An arginine flanked by two isoleucines sits in a loop of the (2Fe-2S)-binding protein from Rhizorhabdus dicambivorans, placing a long, charged side chain between hydrophobic neighbours. This protein is the target, and the binder is a nanobody.

Target sequence: MLAADRQSHPMPGEIVPEQKFVPTISFTDVPSGKYVRHVVEGHDLLISRLRDDIYVVENLCSHQRQPLARGRIVGGSIACPVHGGMFDLRTGCAVKFPASRPIRIYASRVVDGIVEVDVGGA

Starting nanobody: EVQLVESGGGLVQAGGSLRLSCVASGINLGRYASAWYRQPPGNERDWVATIVGGRTFYADSVKGRFTVSRDNAKNTLYLQMNSLEPEDTATYYCWDDRSRIWGQGTLVTVSS

In silico complex, binder last:
Amino acid sequence: MLAADRQSHPMPGEIVPEQKFVPTISFTDVPSGKYVRHVVEGHDLLISRLRDDIYVVENLCSHQRQPLARGRIVGGSIACPVHGGMFDLRTGCAVKFPASRPIRIYASRVVDGIVEVDVGGA
Amino acid sequence: EVQLVESGGGLVQAGGSLRLSCVASGINLGRYASAWYRQPPGNERDWVATIVGGRTFYADSVKGRFTVSRDNAKNTLYLQMNSLEPEDTATYYCWDDRSRIWGQGTLVTVSS
Repeated sequence: MLAADRQSHPMPGEIVPEQKFVPTISFTDVPSGKYVRHVVEGHDLLISRLRDDIYVVENLCSHQRQPLARGRIVGGSIACPVHGGMFDLRTGCAVKFPASRPIRIYASRVVDGIVEVDVGGA
Repeated sequence: EVQLVESGGGLVQAGGSLRLSCVASGINLGRYASAWYRQPPGNERDWVATIVGGRTFYADSVKGRFTVSRDNAKNTLYLQMNSLEPEDTATYYCWDDRSRIWGQGTLVTVSS
């Protein structure tokens, strides 16, 4: 029984999702305005840097499930290289036809210069 | 089965407030990104707000007026909407990133 691991004010019946931040790459390995593809624990990720903020999305266009890698970043969005649908890298939302459904985004943080990504539930 | 059920919509006068709720079952919202979208009458579905890993993001049109939050214990996503304008009239949908499903929507009508 691990009730002692709960937050200081747990609610009855509270479900606390297990976060699992895993290290990936150095922050400095992601040039500003660019992204790096990284695979960790079966998750195919694009780790992007917009100014000094890290944003992590799955490497999968929601239109016909094609890889987003090799897509160009335009104005904070990534263009799918197959049919040109675009997705906002901060939110995963579709911003240009034929994209219409959001793509998965991942929580991320930078700890001691290393990008960590929450892959919990994988 | 995974379900998202929105509630809290209704008719409100301009300048008023509403709080929308989206209760999830069959999945834990707190593990993944959750978002609110809205579809104005006769228009496409537009992004409103996203919460992921404690970070929140807002469309420019709602920034400062709307607040997204999530209560993981209740498996519920909230949208607090203040200073409502007629342009906020839309059906509001909850989106869950893991299951990639929409809720059924809740209608918000803002009258002048």

All structures and outcomes here are computed, and none is measured in an experiment. Each trial edits the incumbent, the best binder so far, and is judged against it. Residues are numbered sequentially along each chain, not by an antibody scheme.

Trial 1 combines Val52Ile and Phe57Leu in CDR2 with Arg100Ile in CDR3, and is predicted to weaken binding. Neither the starting nanobody nor this variant can be placed reliably on the target, so contacts offer no explanation.

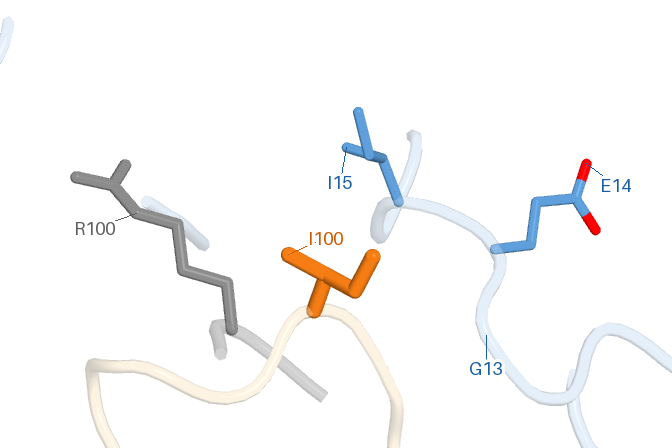
Arg100Ile near target Gly13, Glu14 and Ile15, with the old binder laid onto the new pose; in close-ups the old side chain is gray, the new one orange and target residues blue. Dashes in these pictures mark polar contacts in a single prediction; a bond that most other predictions lack is treated as absent in the text.

Trial 2, Gly53Ala in CDR2, is expected to hurt. Alanine adds a methyl group and restricts the backbone, but with the pose still uncertain, the cause is unknown.

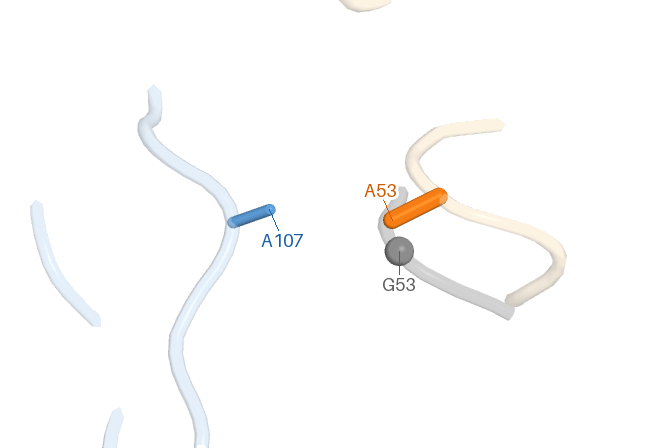
Gly53Ala beside target Ala107.

Trial 3 makes Val52Lys and Arg55Val, and predicted affinity decreases. The edits move a positive charge along CDR2 without producing a dependable pose, and the starting design remains the incumbent.

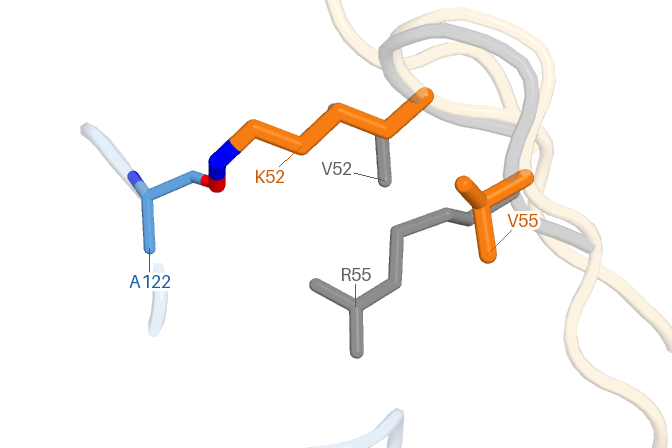
Val52Lys and Arg55Val with target Ala122, the old binder laid onto the new pose.

Trial 4, Ser34Met in CDR1, is predicted to strengthen binding greatly. The nanobody now has a defined pose, yet its methionine makes no consistent contact with the target. The effect may be indirect, with the larger hydrophobic side chain supporting the binding loops from within. Ser34Met is carried forward.

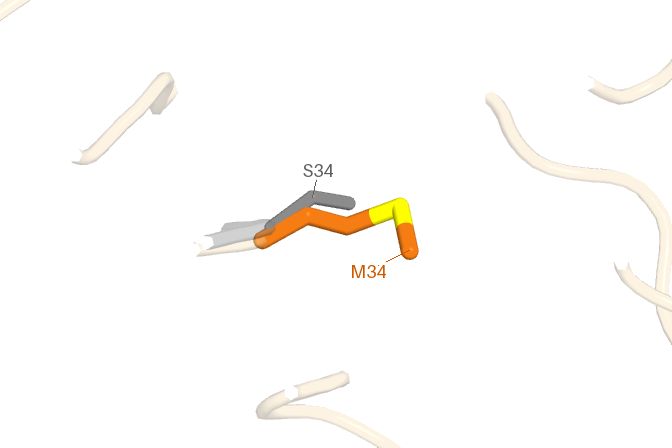
Ser34Met, the old binder laid onto the new pose, with no target residue near enough to draw.

Trial 5, Arg100Gln, is predicted to be very damaging. Binder Arg100 lies near the like charge of target Arg101, but also hydrogen-bonds to the backbone of target Pro102. Glutamine removes the repulsion and bonds through its own backbone to Arg101, against which binder Trp95 now packs. The bond to Pro102 disappears, however, a loss that may outweigh these gains.

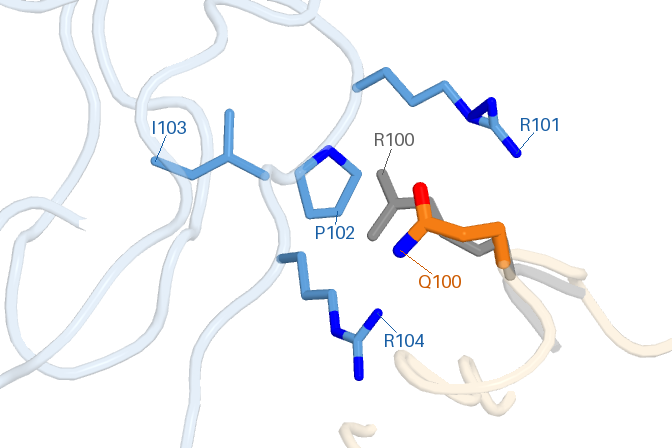
Arg100Gln beside target Arg101, Pro102, Ile103 and Arg104.

Trial 6 pairs Arg100Gln with Asp97Asn, also in CDR3, and predicted affinity increases. Binder Asp97 rests against target Arg104 and hydrogen-bonds to the backbone of Ile105. Asparagine keeps both contacts and also bonds to the backbone of target Ile103, plausibly because its amide can donate a hydrogen bond where a carboxylate cannot. Binder Gln100 now bonds to target Pro102 as well as Arg101, and lies against Arg104. Only Asp97Asn separates this variant from trial 5, so it accounts for the reversal. Both edits are kept.

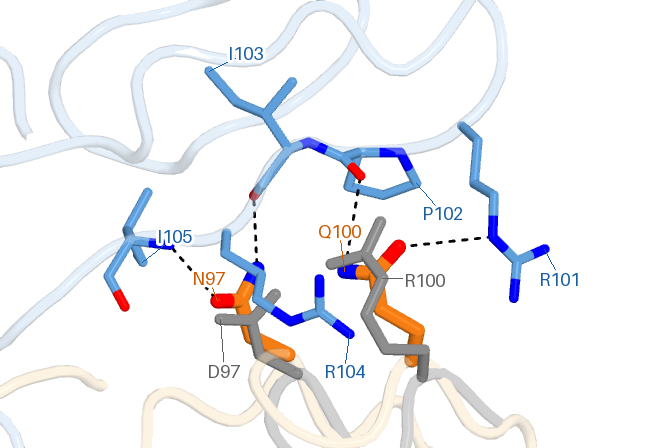
Arg100Gln and Asp97Asn along the target loop from Arg101 to Ile105.

Trial 7 introduces Arg31Val, Gly53Leu and Arg98Leu, one in each CDR, and is expected to hurt badly. Binder Arg31 lies across target Pro17, Glu18 and Gln19, whereas valine reaches only Gln19. Binder Leu53 packs against target Ala107, but Leu98 gives up hydrogen bonds to target Arg104 and Gly120, and binder Gln100 loses its bonds too. The new packing seems a poor exchange, though no single edit can be blamed.

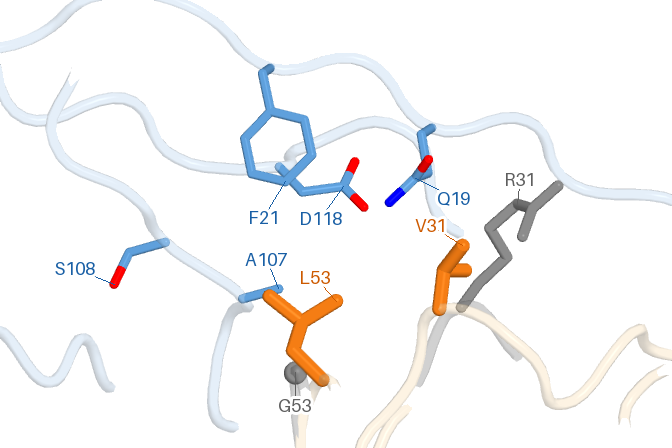
Arg31Val and Gly53Leu near target Gln19, Phe21 and Ala107, the old binder laid onto the new pose.

Trial 8, comprising Arg31Gln, Thr50Met and Gly53Lys, is predicted to weaken binding sharply. In the incumbent's CDR2, Thr50 rests on target Thr91 and Gly53 grazes target Ala107. Longer side chains might crowd this area, but the variant has no reliable pose in which to check.

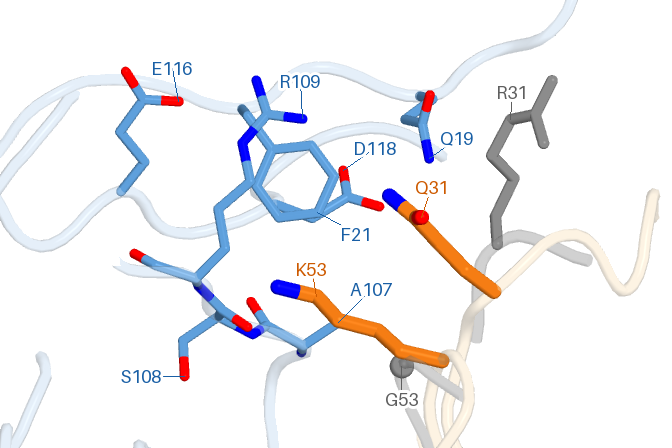
Arg31Gln and Gly53Lys near target Gln19, Phe21, Ala107 and Asp118, the variant laid onto the earlier pose.

Trial 9 makes Asn28Thr and Arg31Asn in CDR1 and Ser99Ala in CDR3, a set predicted to be advantageous. Binder Asn31 trades arginine's broad packing for a hydrogen bond to target Gln19 and contact with Phe21. Target Gly121 now meets binder Arg98 instead of Tyr32. Binder positions 28 and 99 have no lasting target contact before or after, which makes the new bond a tempting explanation, but it is not isolated. All three edits join the incumbent.

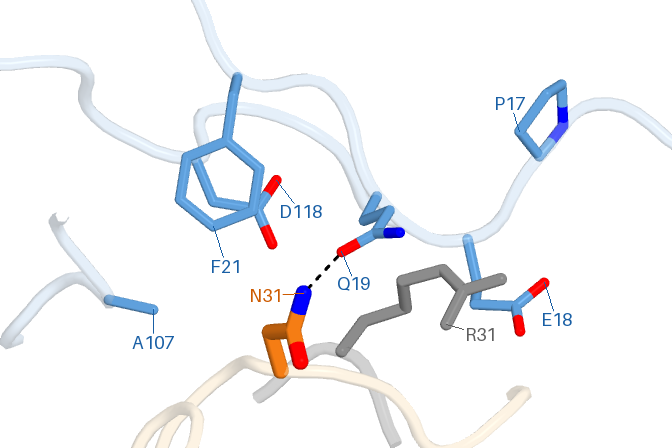
Arg31Asn among target Pro17, Glu18, Gln19 and Phe21.

With Gly30Leu and Arg98Ile in trial 10, predicted affinity decreases. Leu30 in CDR1 only brushes target Pro17 and Gln19. Binder Ile98 loses the hydrogen bonds to target Arg104 and Gly120 and hardly reaches Gly121. The resemblance to leucine in trial 7 suggests that branched aliphatic side chains fit position 98 poorly.

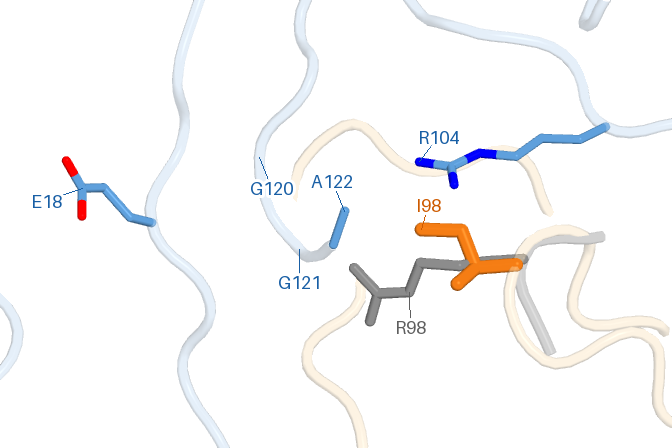
Arg98Ile near target Glu18, Arg104 and Gly120 to Ala122.

Trial 11, Asn97Asp, is predicted to weaken binding. Aspartate retains the contacts with target Arg104 and Ile105 but loses the bond to the Ile103 backbone. This lone reversion supports the inference that the target loop needs a hydrogen-bond donor here.

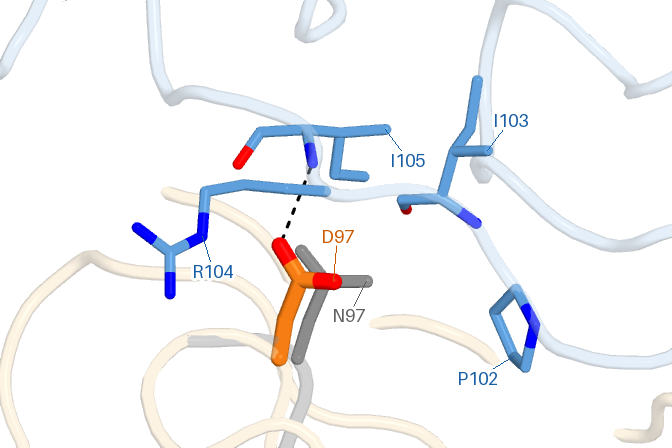
Asn97Asp beside target Pro102, Ile103, Arg104 and Ile105.

Trial 12 couples Tyr32Val in CDR1 with Asn97Ile, and is predicted to be severely damaging. No trustworthy pose remains. Binder Tyr32 has no persistent target contact in the incumbent, so suspicion falls on isoleucine, whose side chain cannot bond to the backbone of target Ile103 and Ile105. A structural role for the tyrosine is also possible.

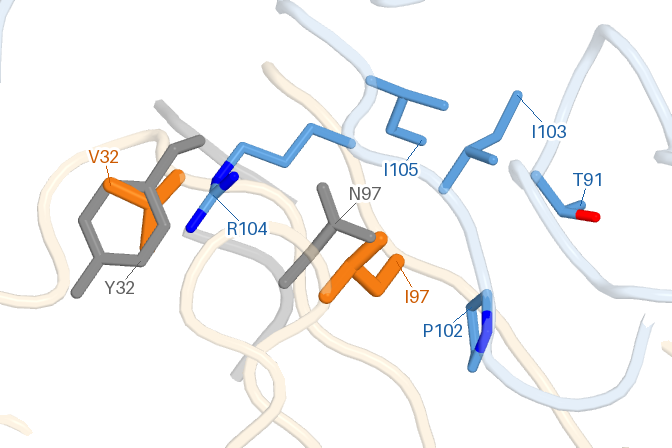
Asn97Ile and Tyr32Val with target Thr91 and Pro102 to Ile105, the variant laid onto the earlier pose.

Trial 13 brings Leu29Asn and Ala33Val in CDR1 together with Gly53Phe, and predicted affinity decreases steeply. The new residues touch target Pro17, Ile105 and Ala107, respectively, but the pose shifts. Although binder Trp102 gains contact with target Pro102, CDR2 residues Val52, Arg55 and Phe57 lose their respective contacts with target Ala107, Ile54 and Tyr55. Added bulk may be levering CDR2 out of place.

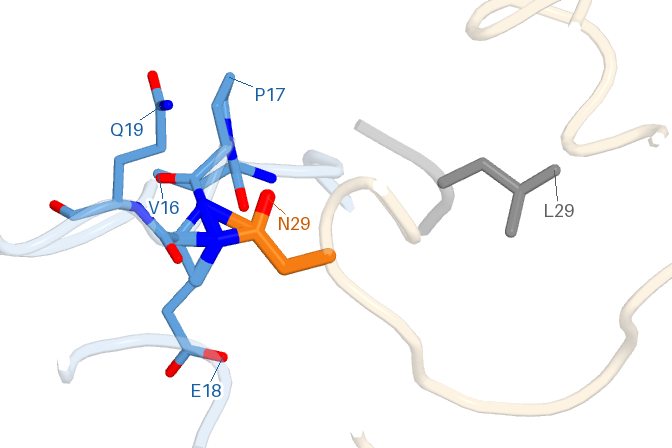
Leu29Asn near target Val16 to Gln19, the old binder laid onto the new pose.

Trial 14, Ala33Thr with Trp95Leu in CDR3, is expected to hurt considerably. Threonine still meets target Ile105, but where tryptophan spans target Arg101 and Pro102, leucine covers only the proline. The pose shifts, binder Arg98 and Gln100 lose their backbone bonds to target Arg104 and Arg101, and Arg98 approaches the like charge of Arg104. The broad indole may help position CDR3, although the threonine could share the blame.

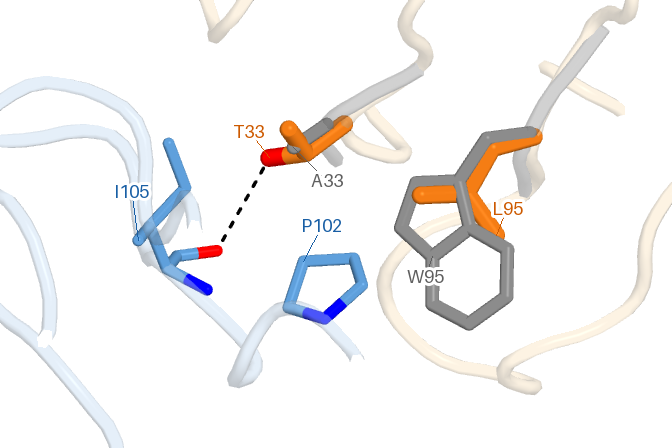
Trp95Leu and Ala33Thr with target Pro102 and Ile105, the old binder laid onto the new pose.

Trial 15, Arg98Tyr, is expected to help. Tyrosine gives up the bond to target Gly120 but preserves the backbone bond to Arg104 and the contact with Gly121, while adding packing against target Ile15 and Pro17. Binder Gly26 now forms a backbone-to-backbone bond with Ile15, binder Ile27 packs against it, and the backbone of binder Asn97 bonds to Arg104. An uncharged ring appears to reach a hydrophobic patch that leucine and isoleucine miss. The edit is carried forward.

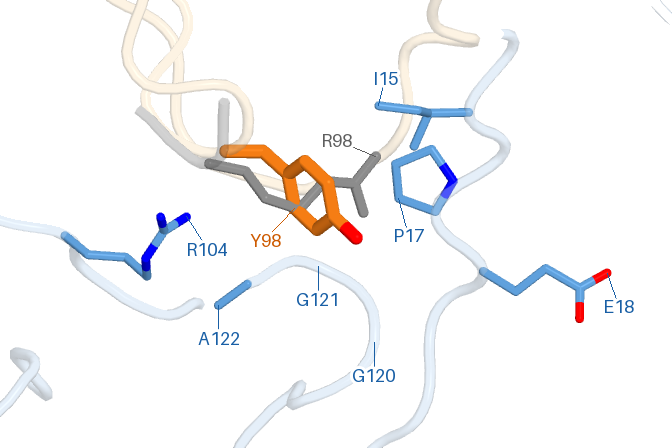
Arg98Tyr among target Ile15, Pro17, Arg104 and Gly121.

Trial 16 makes Asn31Leu and Phe57Pro, and is predicted to be damaging. Leucine cannot keep the hydrogen bond to target Gln19. Binder Phe57 lies against target Tyr55, Arg90 and Thr91, whereas proline merely skims the latter two. Binder Asn97 also loses its bond to target Ile103, and new contacts from binder Thr28 to target Arg6 and Gln7 apparently fail to compensate.

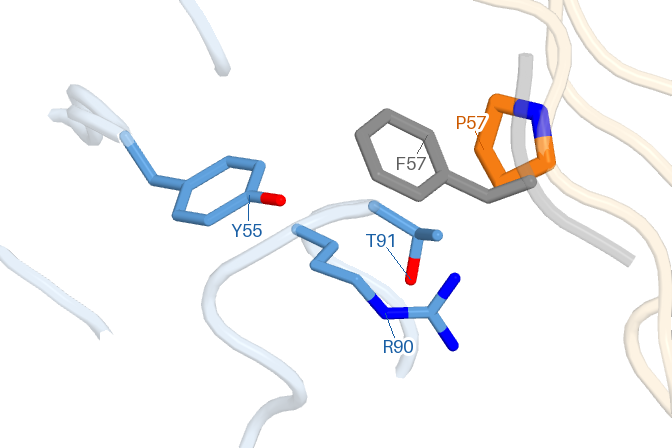
Phe57Pro beside target Tyr55, Arg90 and Thr91.

Trial 17, Phe57Leu, is predicted to be tolerated, leaving affinity about the same. Leucine still packs against target Tyr55 and Arg90, although both it and binder Thr50 lose contact with target Thr91. A sizeable hydrophobic side chain seems sufficient here, aromatic or not. The incumbent keeps phenylalanine.

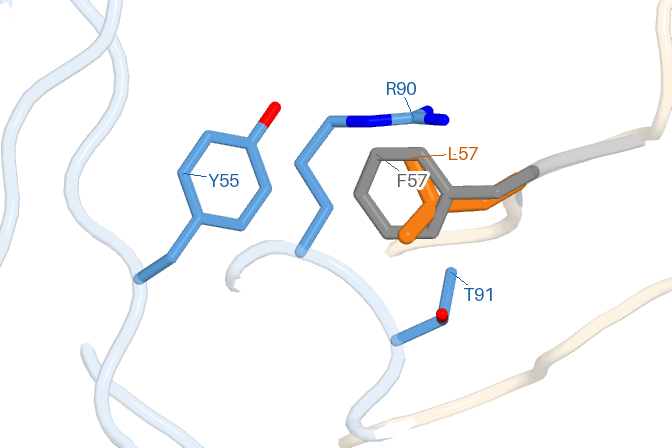
Phe57Leu beside target Tyr55, Arg90 and Thr91.

Trial 18 combines Thr50Arg with Trp95Thr and is predicted to weaken binding greatly. The variant cannot be placed with confidence. Arginine may be too long for the space by target Thr91, and threonine too small to cover target Arg101 and Pro102, but the effects cannot be separated.

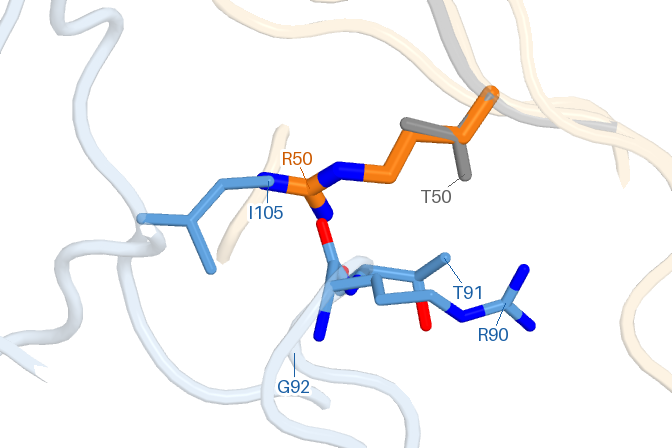
Thr50Arg near target Arg90, Thr91, Gly92 and Ile105, the variant laid onto the earlier pose.

The best design overall comes from trial 15 and carries Asn28Thr, Arg31Asn, Ser34Met, Asp97Asn, Arg98Tyr, Ser99Ala and Arg100Gln. Its interface is confidently modelled, and it is predicted to bind far better than the starting nanobody.

Final sequence: EVQLVESGGGLVQAGGSLRLSCVASGITLGNYAMAWYRQPPGNERDWVATIVGGRTFYADSVKGRFTVSRDNAKNTLYLQMNSLEPEDTATYYCWDNYAQIWGQGTLVTVSS

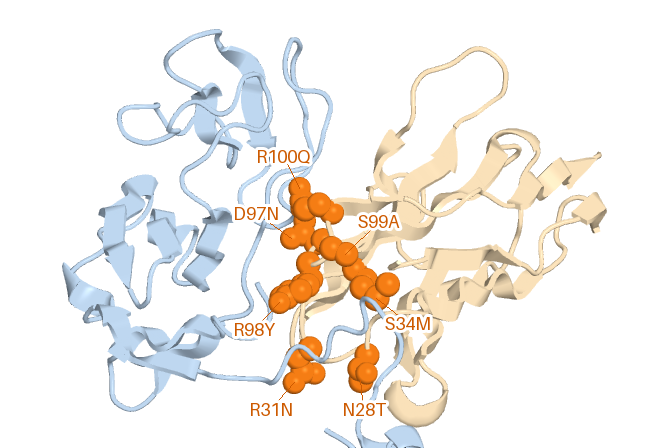
The final complex, with the target pale blue, the binder pale orange and side chains that differ from the start as orange spheres.

Against this target, the predictions favor a CDR3 that hydrogen-bonds along the target loop from Arg101 to Ile105. The clearest preferences in the binder are an amide at position 97 to engage that loop's backbone, a tyrosine at 98 to reach target Ile15 and Pro17, and a methionine at 34, which seems to act indirectly. Glutamine at 100 is favored only in the company of Asn97.

Around that core, binder position 57 accepts phenylalanine or leucine against target Tyr55 and Arg90. Less certainly, because the evidence comes from combined edits, the predictions favor tryptophan at 95 over target Arg101 and Pro102, asparagine at 31 facing target Gln19, and small residues at 33 and 50. Glycine is best retained at 53, since every variant replacing it fares worse. The choices to avoid are aspartate at 97 and, more tentatively, branched aliphatic residues at 97 or 98, proline at 57, and extra bulk where the binder meets target Thr91, Ile105 and Ala107.